Client: Which surface of the target does this nanobody cover?

Consultant: A mostly helical face of the DNA-binding transcriptional regulator AraC from Arachnia, possibly a single domain of it, where hydrophobic patches lie among charged side chains. The structures and binding effects, however plausible, are computed rather than measured.

Client: Here is the target: MSLSAAQQAARLLAERPEHDWRLDELAALVHLSVSQLGRMFSRRFGRTPMRFLMYLRARLLATLLRETDLPIAEAMNKVGWRSRGHAARYFKAVFGVSPSNYRGSGYVTNDSVPSE

And the starting nanobody: AVQLQASGGGFVQPGGSLRLSCAASGFTIIRLPMGWFRQAPGKEREFVSAINWLGDTTYYADSVKGRFTISRDNSKNTVYLQMNSLRAEDTATYYCAASLQEGGTDPEDYDYWGQGTQVTVSS

A model of the two together, with the target as the first chain:
């Protein structure tokens, strides 16, 4: 199986999600223009590279919230989010709950979901 | 760089069992949906099983349902494929893969691939 330039770009984002990525930097690393990267990435992944990065950061944040006691602001910063308001809104859009509620309601093992 | 290492293959008689492992290295801590695919000589690579990044949703090809079980270790970047009631038709090279999206049954939806491990089922 050969990797497309879009897949190579996605792997770069996933391997360093905390890096302050710019589109021109990412495009250059995979030998595309910014517009070529945008088209190819959206065709392959159904979203822009920066939206894809935010989704990866949200998943990484969810892991940190359940598996560590880092303060939420510190956890957000660790995954590359600098704006806590934007991070919280995006996280809630992805997971349906705020970061603090996600931590308070969740299980980090294979235990059953509690009944209400 | 991310690498996937599949292991646990071998020779087994029909009706026997094997447990495959797929270890990911070179990742930070992002957990990915993972899948197992297999390829017999002269055939196309086919879907076997997949598990989402949380480990709470699993998928199986019809030909392996009830015989194979995929699982993941939440404390490791490792997924397992427990293969029971093996048949000659299960003989193939088994590949693990990881997806930067949702995974699924299409090999094209996977972004990382292991080298594979050989499973041979013969009497």
């Amino acid at each position: 199986m050969s990797l497309s330039a879009a897949q190579q770009a996605a792997r770069l984002l996933a391997e360093r999600p905390e890096h302050d990525w710019r589109l021109d930097e990412l495009a250059a690393l995979v030998h595309l223009s910014v517009s070529q990267l945008g088209r190819m990435f959206s065709r392959r992944f159904g979203r822009t590279p920066m939206r894809f990065l935010m989704y990866l950061r949200a998943r990484l944040l969810a892991t940190l919230l359940r598996e560590t006691d880092l303060p939420i602001a510190e956890a957000m910063n660790k995954v590359g989010w600098r704006s806590r308001g934007h991070a919280a809104r995006y996280f809630k859009a992805v997971f349906g709950v705020s970061p603090s509620n996600y931590r308070g309601s969740g299980y980090v093992t294979n235990d059953s979901v509690p009944s209400e | 760089a991310v690498q996937l290492q599949a292991s646990g293959g071998g020779f087994v008689q029909p009706g026997g069992s094997l447990r495959l492992s797929c270890a990911a290295s070179g990742f930070t801590i992002i957990r990915l949906p993972m899948g197992w695919f297999r390829q017999a000589p002269g055939k196309e690579r086919e879907f076997v099983s997949a598990i989402n990044w949380l480990g709470d949703t699993t998928y199986y090809a019809d030909s392996v349902k009830g015989r194979f079980t995929i699982s993941r270790d939440n404390s490791k970047n490792t997924v397992y494929l427990q293969m029971n009631s093996l048949r000659a038709e299960d003989t193939a090279t088994y590949y693990c893969a990881a997806s930067l999206q949702e995974g699924g049954t299409d090999p094209e939806d996977y972004d990382y691939w292991g080298q594979g491990t050989q499973v041979t089922v013969s009497s």

Numbering is sequential along each chain, with no antibody scheme, and the parent is the best design so far. What's the verdict on W53R+Y110W?

Consultant: Unfavourable, with much weaker predicted binding. In the parent, W53 in CDR2 lies against target R59 and F95, while Y110 in CDR3 has a backbone hydrogen bond with target Q7. An arginine near R59 may be repelled, but this design has no reliable pose to show which substitution matters.

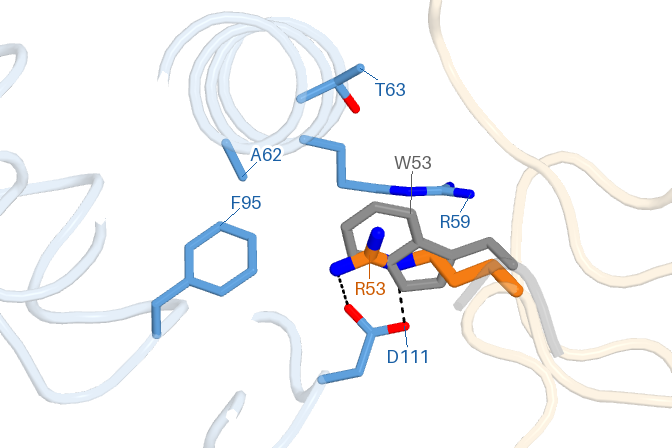
W53R near target R59 and F95, with the old side chain gray, the new one orange and target residues blue. In every panel, a dashed line is a polar contact in that particular model; the text goes by what most predictions agree on, which may be fewer bonds.

Client: Is the R31T+W53E design a stronger binder?

Consultant: No, it's predicted to be weaker. R31 in CDR1 gives up a salt bridge with target E67 and a backbone hydrogen bond with target R59, and threonine bonds to target T63 instead. E53 pairs with R59 but loses the contact with target F95. The new polar links apparently don't repay those losses.

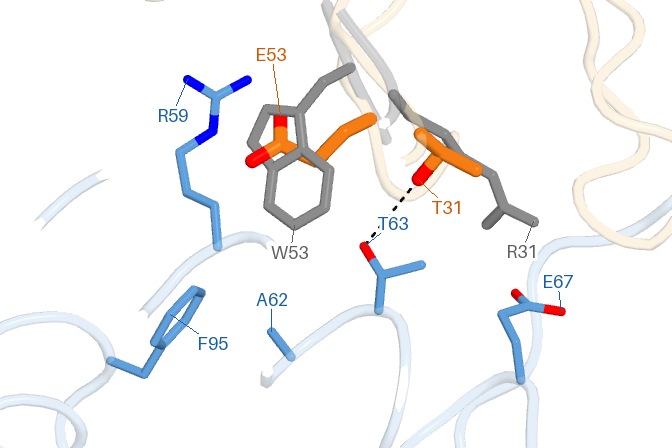
R31T+W53E with target R59, T63, E67 and F95.

Client: How does I29V+D111Y stack up against the parent?

Consultant: Roughly level in the predictions, so the parent stays. In CDR1, V29 keeps target L60 and exchanges target L64 for P17. In CDR3, D111 loses its hydrogen bond to target Q7 and salt bridge with target R44, while tyrosine rests against target L3, Q7 and F45. Binder D109 now pairs with R44, which may compensate.

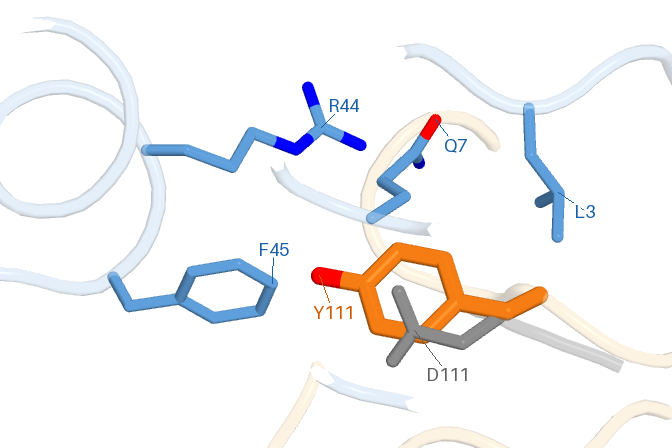
D111Y among target L3, Q7, R44 and F45.

Client: What is the expected outcome of R31A+W53E?

Consultant: Probably greatly diminished binding, and no dependable pose emerges. This differs from R31T+W53E only at binder position 31, so alanine serves worse than threonine alongside E53, perhaps because it cannot hydrogen-bond to target T63 through its side chain.

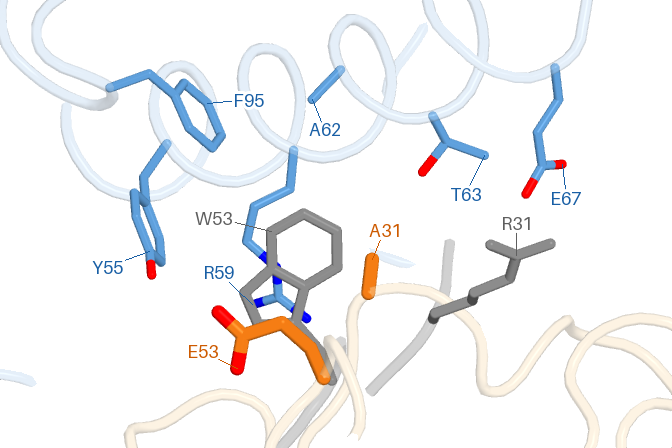
R31A+W53E laid onto the parent's pose, near target R59, T63, E67 and F95.

Client: What's the verdict on R31Q+L32A?

Consultant: Unfavourable: predicted binding falls sharply. Glutamine lacks the charge that R31 offers target E67. Binder L32 only grazes target R59, though it might support the shape of CDR1. The design can't be placed with confidence, so both explanations are tentative.

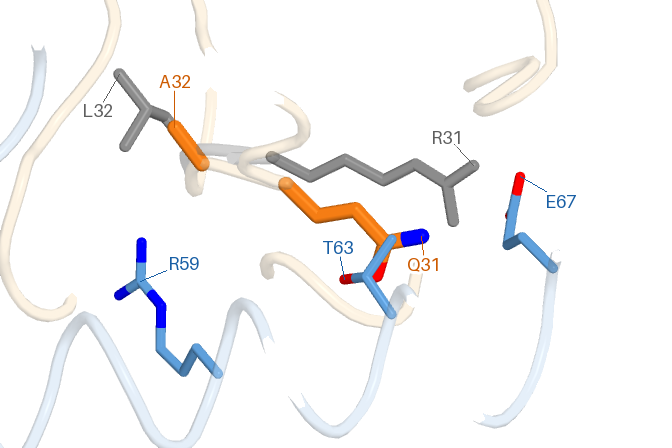
R31Q+L32A beside target R59, T63 and E67.

Client: Does W53G+D111N make a stronger binder?

Consultant: No, a far weaker one is predicted, with no settled pose. Glycine removes the ring that covers target R59 and F95, and asparagine removes the charge that pairs with target R44. Since an earlier design tolerates losing D111, I suspect the missing tryptophan more.

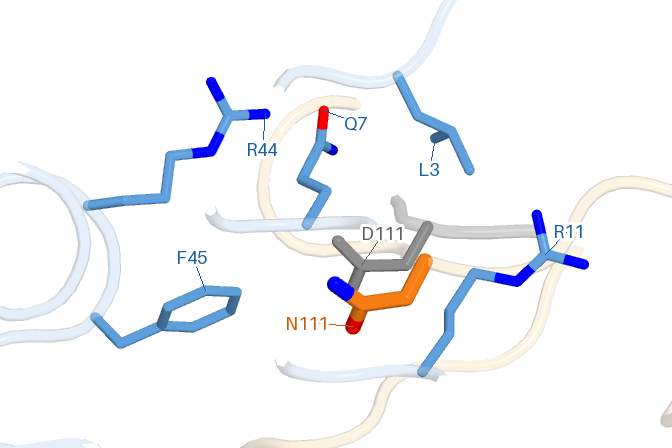
D111N with target Q7, R44 and F45.

Client: How does T28V+Q101L compare with the parent?

Consultant: Ahead of it on predicted binding, so this becomes the parent. Q101 in CDR3 touches only target F45, whereas leucine reaches target F45, F52 and Y55. Binder L100 also gains a backbone hydrogen bond with target R59, while binder P107 leaves target M1. Neither residue at binder position 28 makes steady contact, so a nonpolar side chain filling that aromatic patch is the likelier cause, though it isn't tested alone.

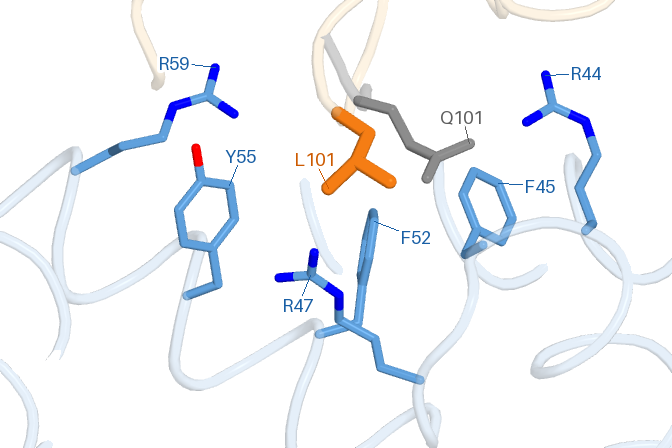
Q101L among target F45, F52 and Y55.

Client: What outcome is expected from W53Q+L101T?

Consultant: Probably diminished binding. T101 retains target F45 but no longer reaches F52 or Y55. Q53 hydrogen-bonds to target R59 but loses target F95. Both substitutions replace hydrophobic bulk with a smaller polar group, which seems a poor trade next to aromatic rings.

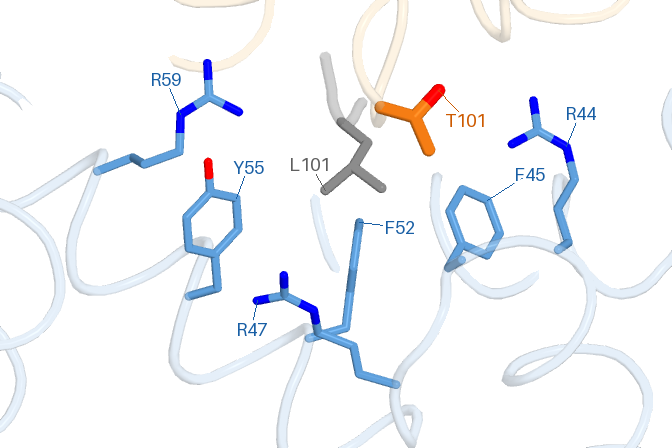
L101T beside target F45, F52 and Y55.

Client: And the verdict on F27K+I29M?

Consultant: Neutral. Predicted binding is essentially unchanged, and neither substitution is kept. Binder position 27 only brushes target E15, as either phenylalanine or lysine. I29 touches target P17 and L60 in this parent, and methionine keeps just L60. That contact survives with isoleucine, valine or methionine, suggesting some freedom of shape here.

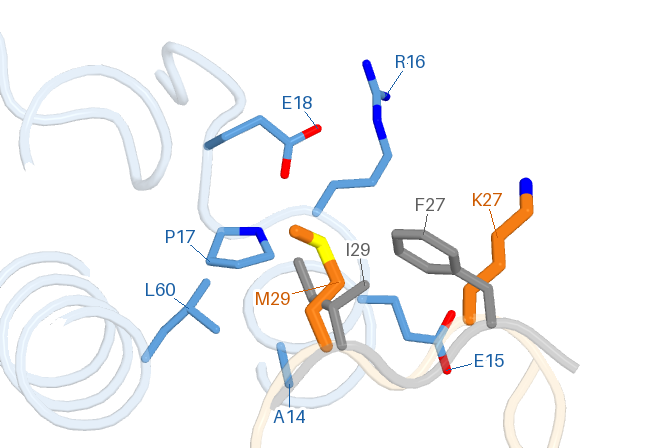
F27K+I29M near target E15, P17 and L60.

Client: Is S99W+Y112E a stronger binder?

Consultant: No, it's modelled as much weaker. Y112 in CDR3 lies against target R11 and hydrogen-bonds to target E15. Glutamate forms a salt bridge with R11 but loses that bond, and may be repelled by E15. Binder position 99 goes from skimming target R59 to skimming target R44, so tryptophan adds bulk with little contact and might disturb the loop.

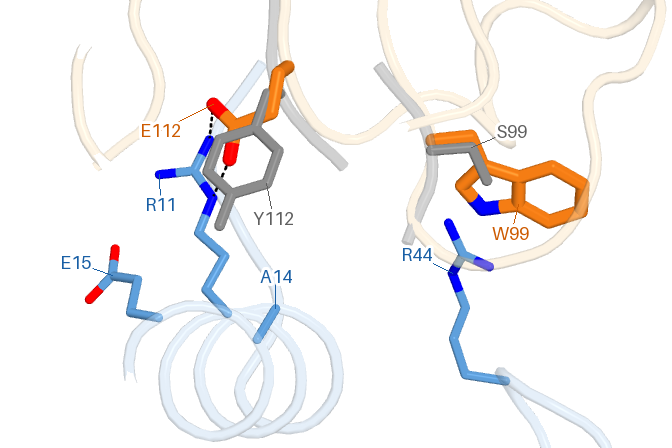
S99W+Y112E with target R11, E15 and R44.

Client: Where does R31P+W53Y stand against the parent?

Consultant: Behind it, as predicted binding goes. P31 preserves the backbone hydrogen bond with target R59 but not the salt bridge with target E67. Y53 still meets R59 but misses target F95, so a smaller aromatic ring may not be enough. Binder I30 also shifts from target A14, P17 and L56 to L60, hinting that proline reshapes CDR1.

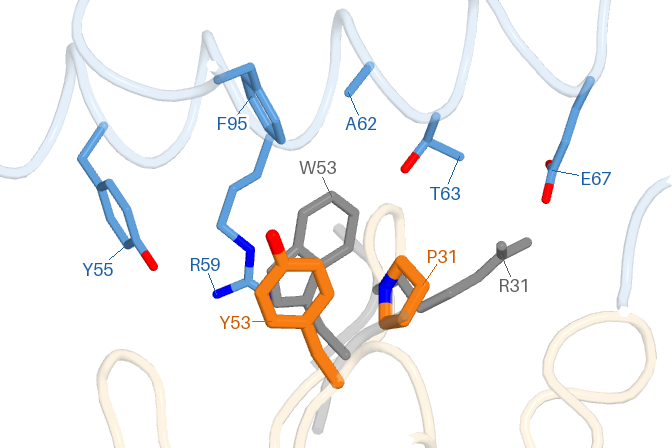
R31P+W53Y near target R59, E67 and F95.

Client: What should I expect from R31P+Y110W?

Consultant: Probably a large drop in binding. P31 touches target T63, but the bridge to target E67 is again missing. W110 sits at the fringe of target Q7 and R44 without the backbone bond to Q7, and binder D111 comes away from target F45. Disturbing CDR1 and CDR3 together may account for the size of the drop.

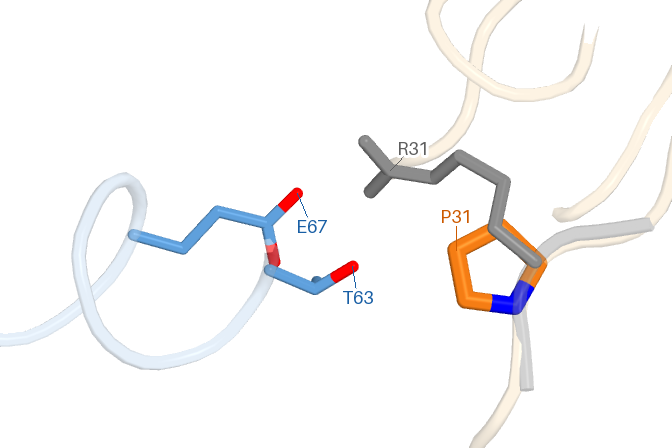
R31P beside target T63 and E67.

Client: What's the verdict on L100R+Y112V?

Consultant: Strongly unfavourable for predicted binding, with no trustworthy pose. L100 in CDR3 nestles against target A10, R11, A14 and F52, where arginine would bring positive charge into a largely nonpolar site beside R11. Valine can't reproduce Y112's hydrogen bond to target E15. Either could contribute.

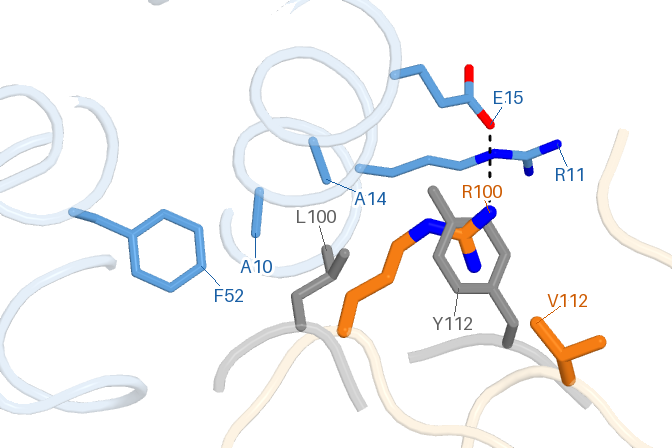
L100R+Y112V among target A10, R11, A14, E15 and F52.

Client: Is the L54K+Y112L design a stronger binder?

Consultant: Yes, it's predicted to be stronger, and it becomes the parent. L112 trades tyrosine's contacts with target R11 and E15 for a hydrophobic one with target L3, so the E15 bond appears dispensable. Position 54 in CDR2 hardly meets target Y102 before or after. Binder L101 gains target R47, while binder L100 loses target A14, F52 and its backbone bond with R59. These mixed changes don't clearly explain the gain.

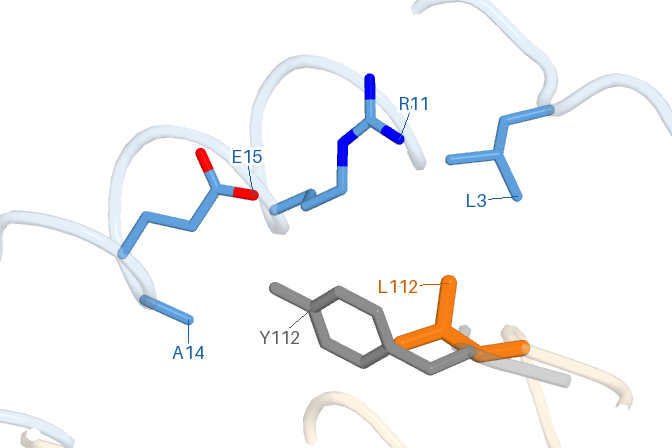
Y112L with target L3, R11 and E15.

Client: How does L100Y+Y110P stack up against that parent?

Consultant: Behind it on computed binding. Y100 keeps leucine's contacts with target A10 and R11, adding target A14, F45, F52 and a backbone bond with R59. P110 is as peripheral as Y110 is in this parent. However, binder L101 and E108 lose backbone bonds with target R59 and R44 respectively, and binder L112 leaves target L3. The larger ring or the rigid proline may shift CDR3 at a cost that new contacts don't cover.

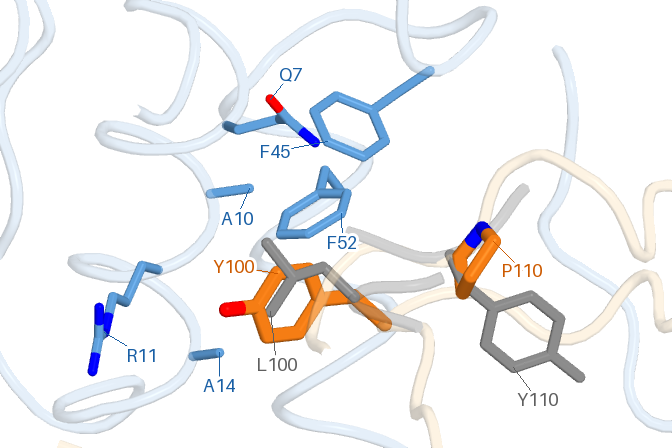
L100Y+Y110P near target Q7, A10, R11, F45 and F52.

Client: What is the expected outcome of D56R+L100D?

Consultant: Probably much poorer binding, and the pose is uncertain. D56 in CDR2 has no lasting contact with the target, whereas L100 lies against target A10 and R11. Burying aspartate there is plausibly costly even beside an arginine, though an effect of D56R can't be excluded.

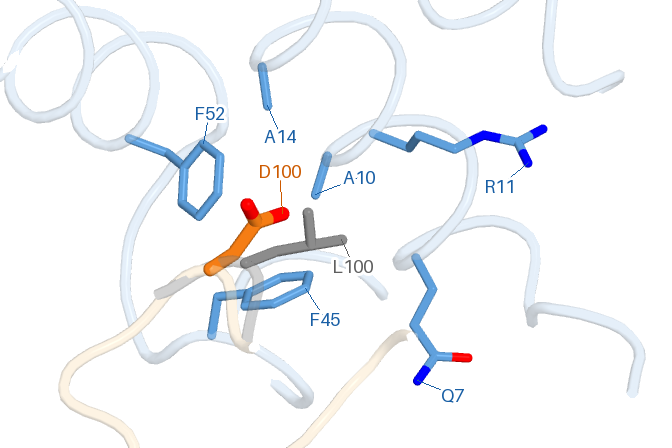
L100D laid onto the parent's pose, near target A10, R11 and A14.

Client: Which design comes out best overall?

Consultant: The one carrying T28V+L54K+Q101L+Y112L. It is predicted to bind better than the start, with moderate confidence in its interface. Its sequence is: AVQLQASGGGFVQPGGSLRLSCAASGFVIIRLPMGWFRQAPGKEREFVSAINWKGDTTYYADSVKGRFTISRDNSKNTVYLQMNSLRAEDTATYYCAASLLEGGTDPEDYDLWGQGTQVTVSS

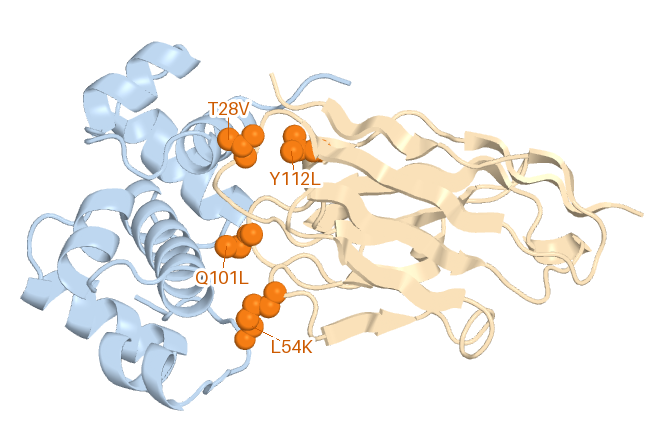
The whole final complex, with the target pale blue, the binder pale orange and side chains that differ from the start as orange spheres.

Client: So what does this target want from a binder?

Consultant: In CDR1 and CDR2, the predictions favour arginine at 31 to pair with target E67, tryptophan at 53 to span target R59 and F95, and hydrophobic residues at 29 and 30 against target P17 and L60. In CDR3 they favour leucines: at 100 against target A10 and R11, at 101 among target F45, F52 and Y55, and at 112 beside target L3. Binder D111 links target Q7 and R44, although a design with tyrosine there holds level.

They disfavour designs that replace R31 or W53, put a charge or a large ring at 100, make 101 polar, or put an acid at 112. Every design replacing Y110 also falls behind. Because the substitutions come in pairs, these preferences are inferences, but the pattern favours keeping R31 and W53 while fitting moderately sized nonpolar side chains to the target's hydrophobic patches.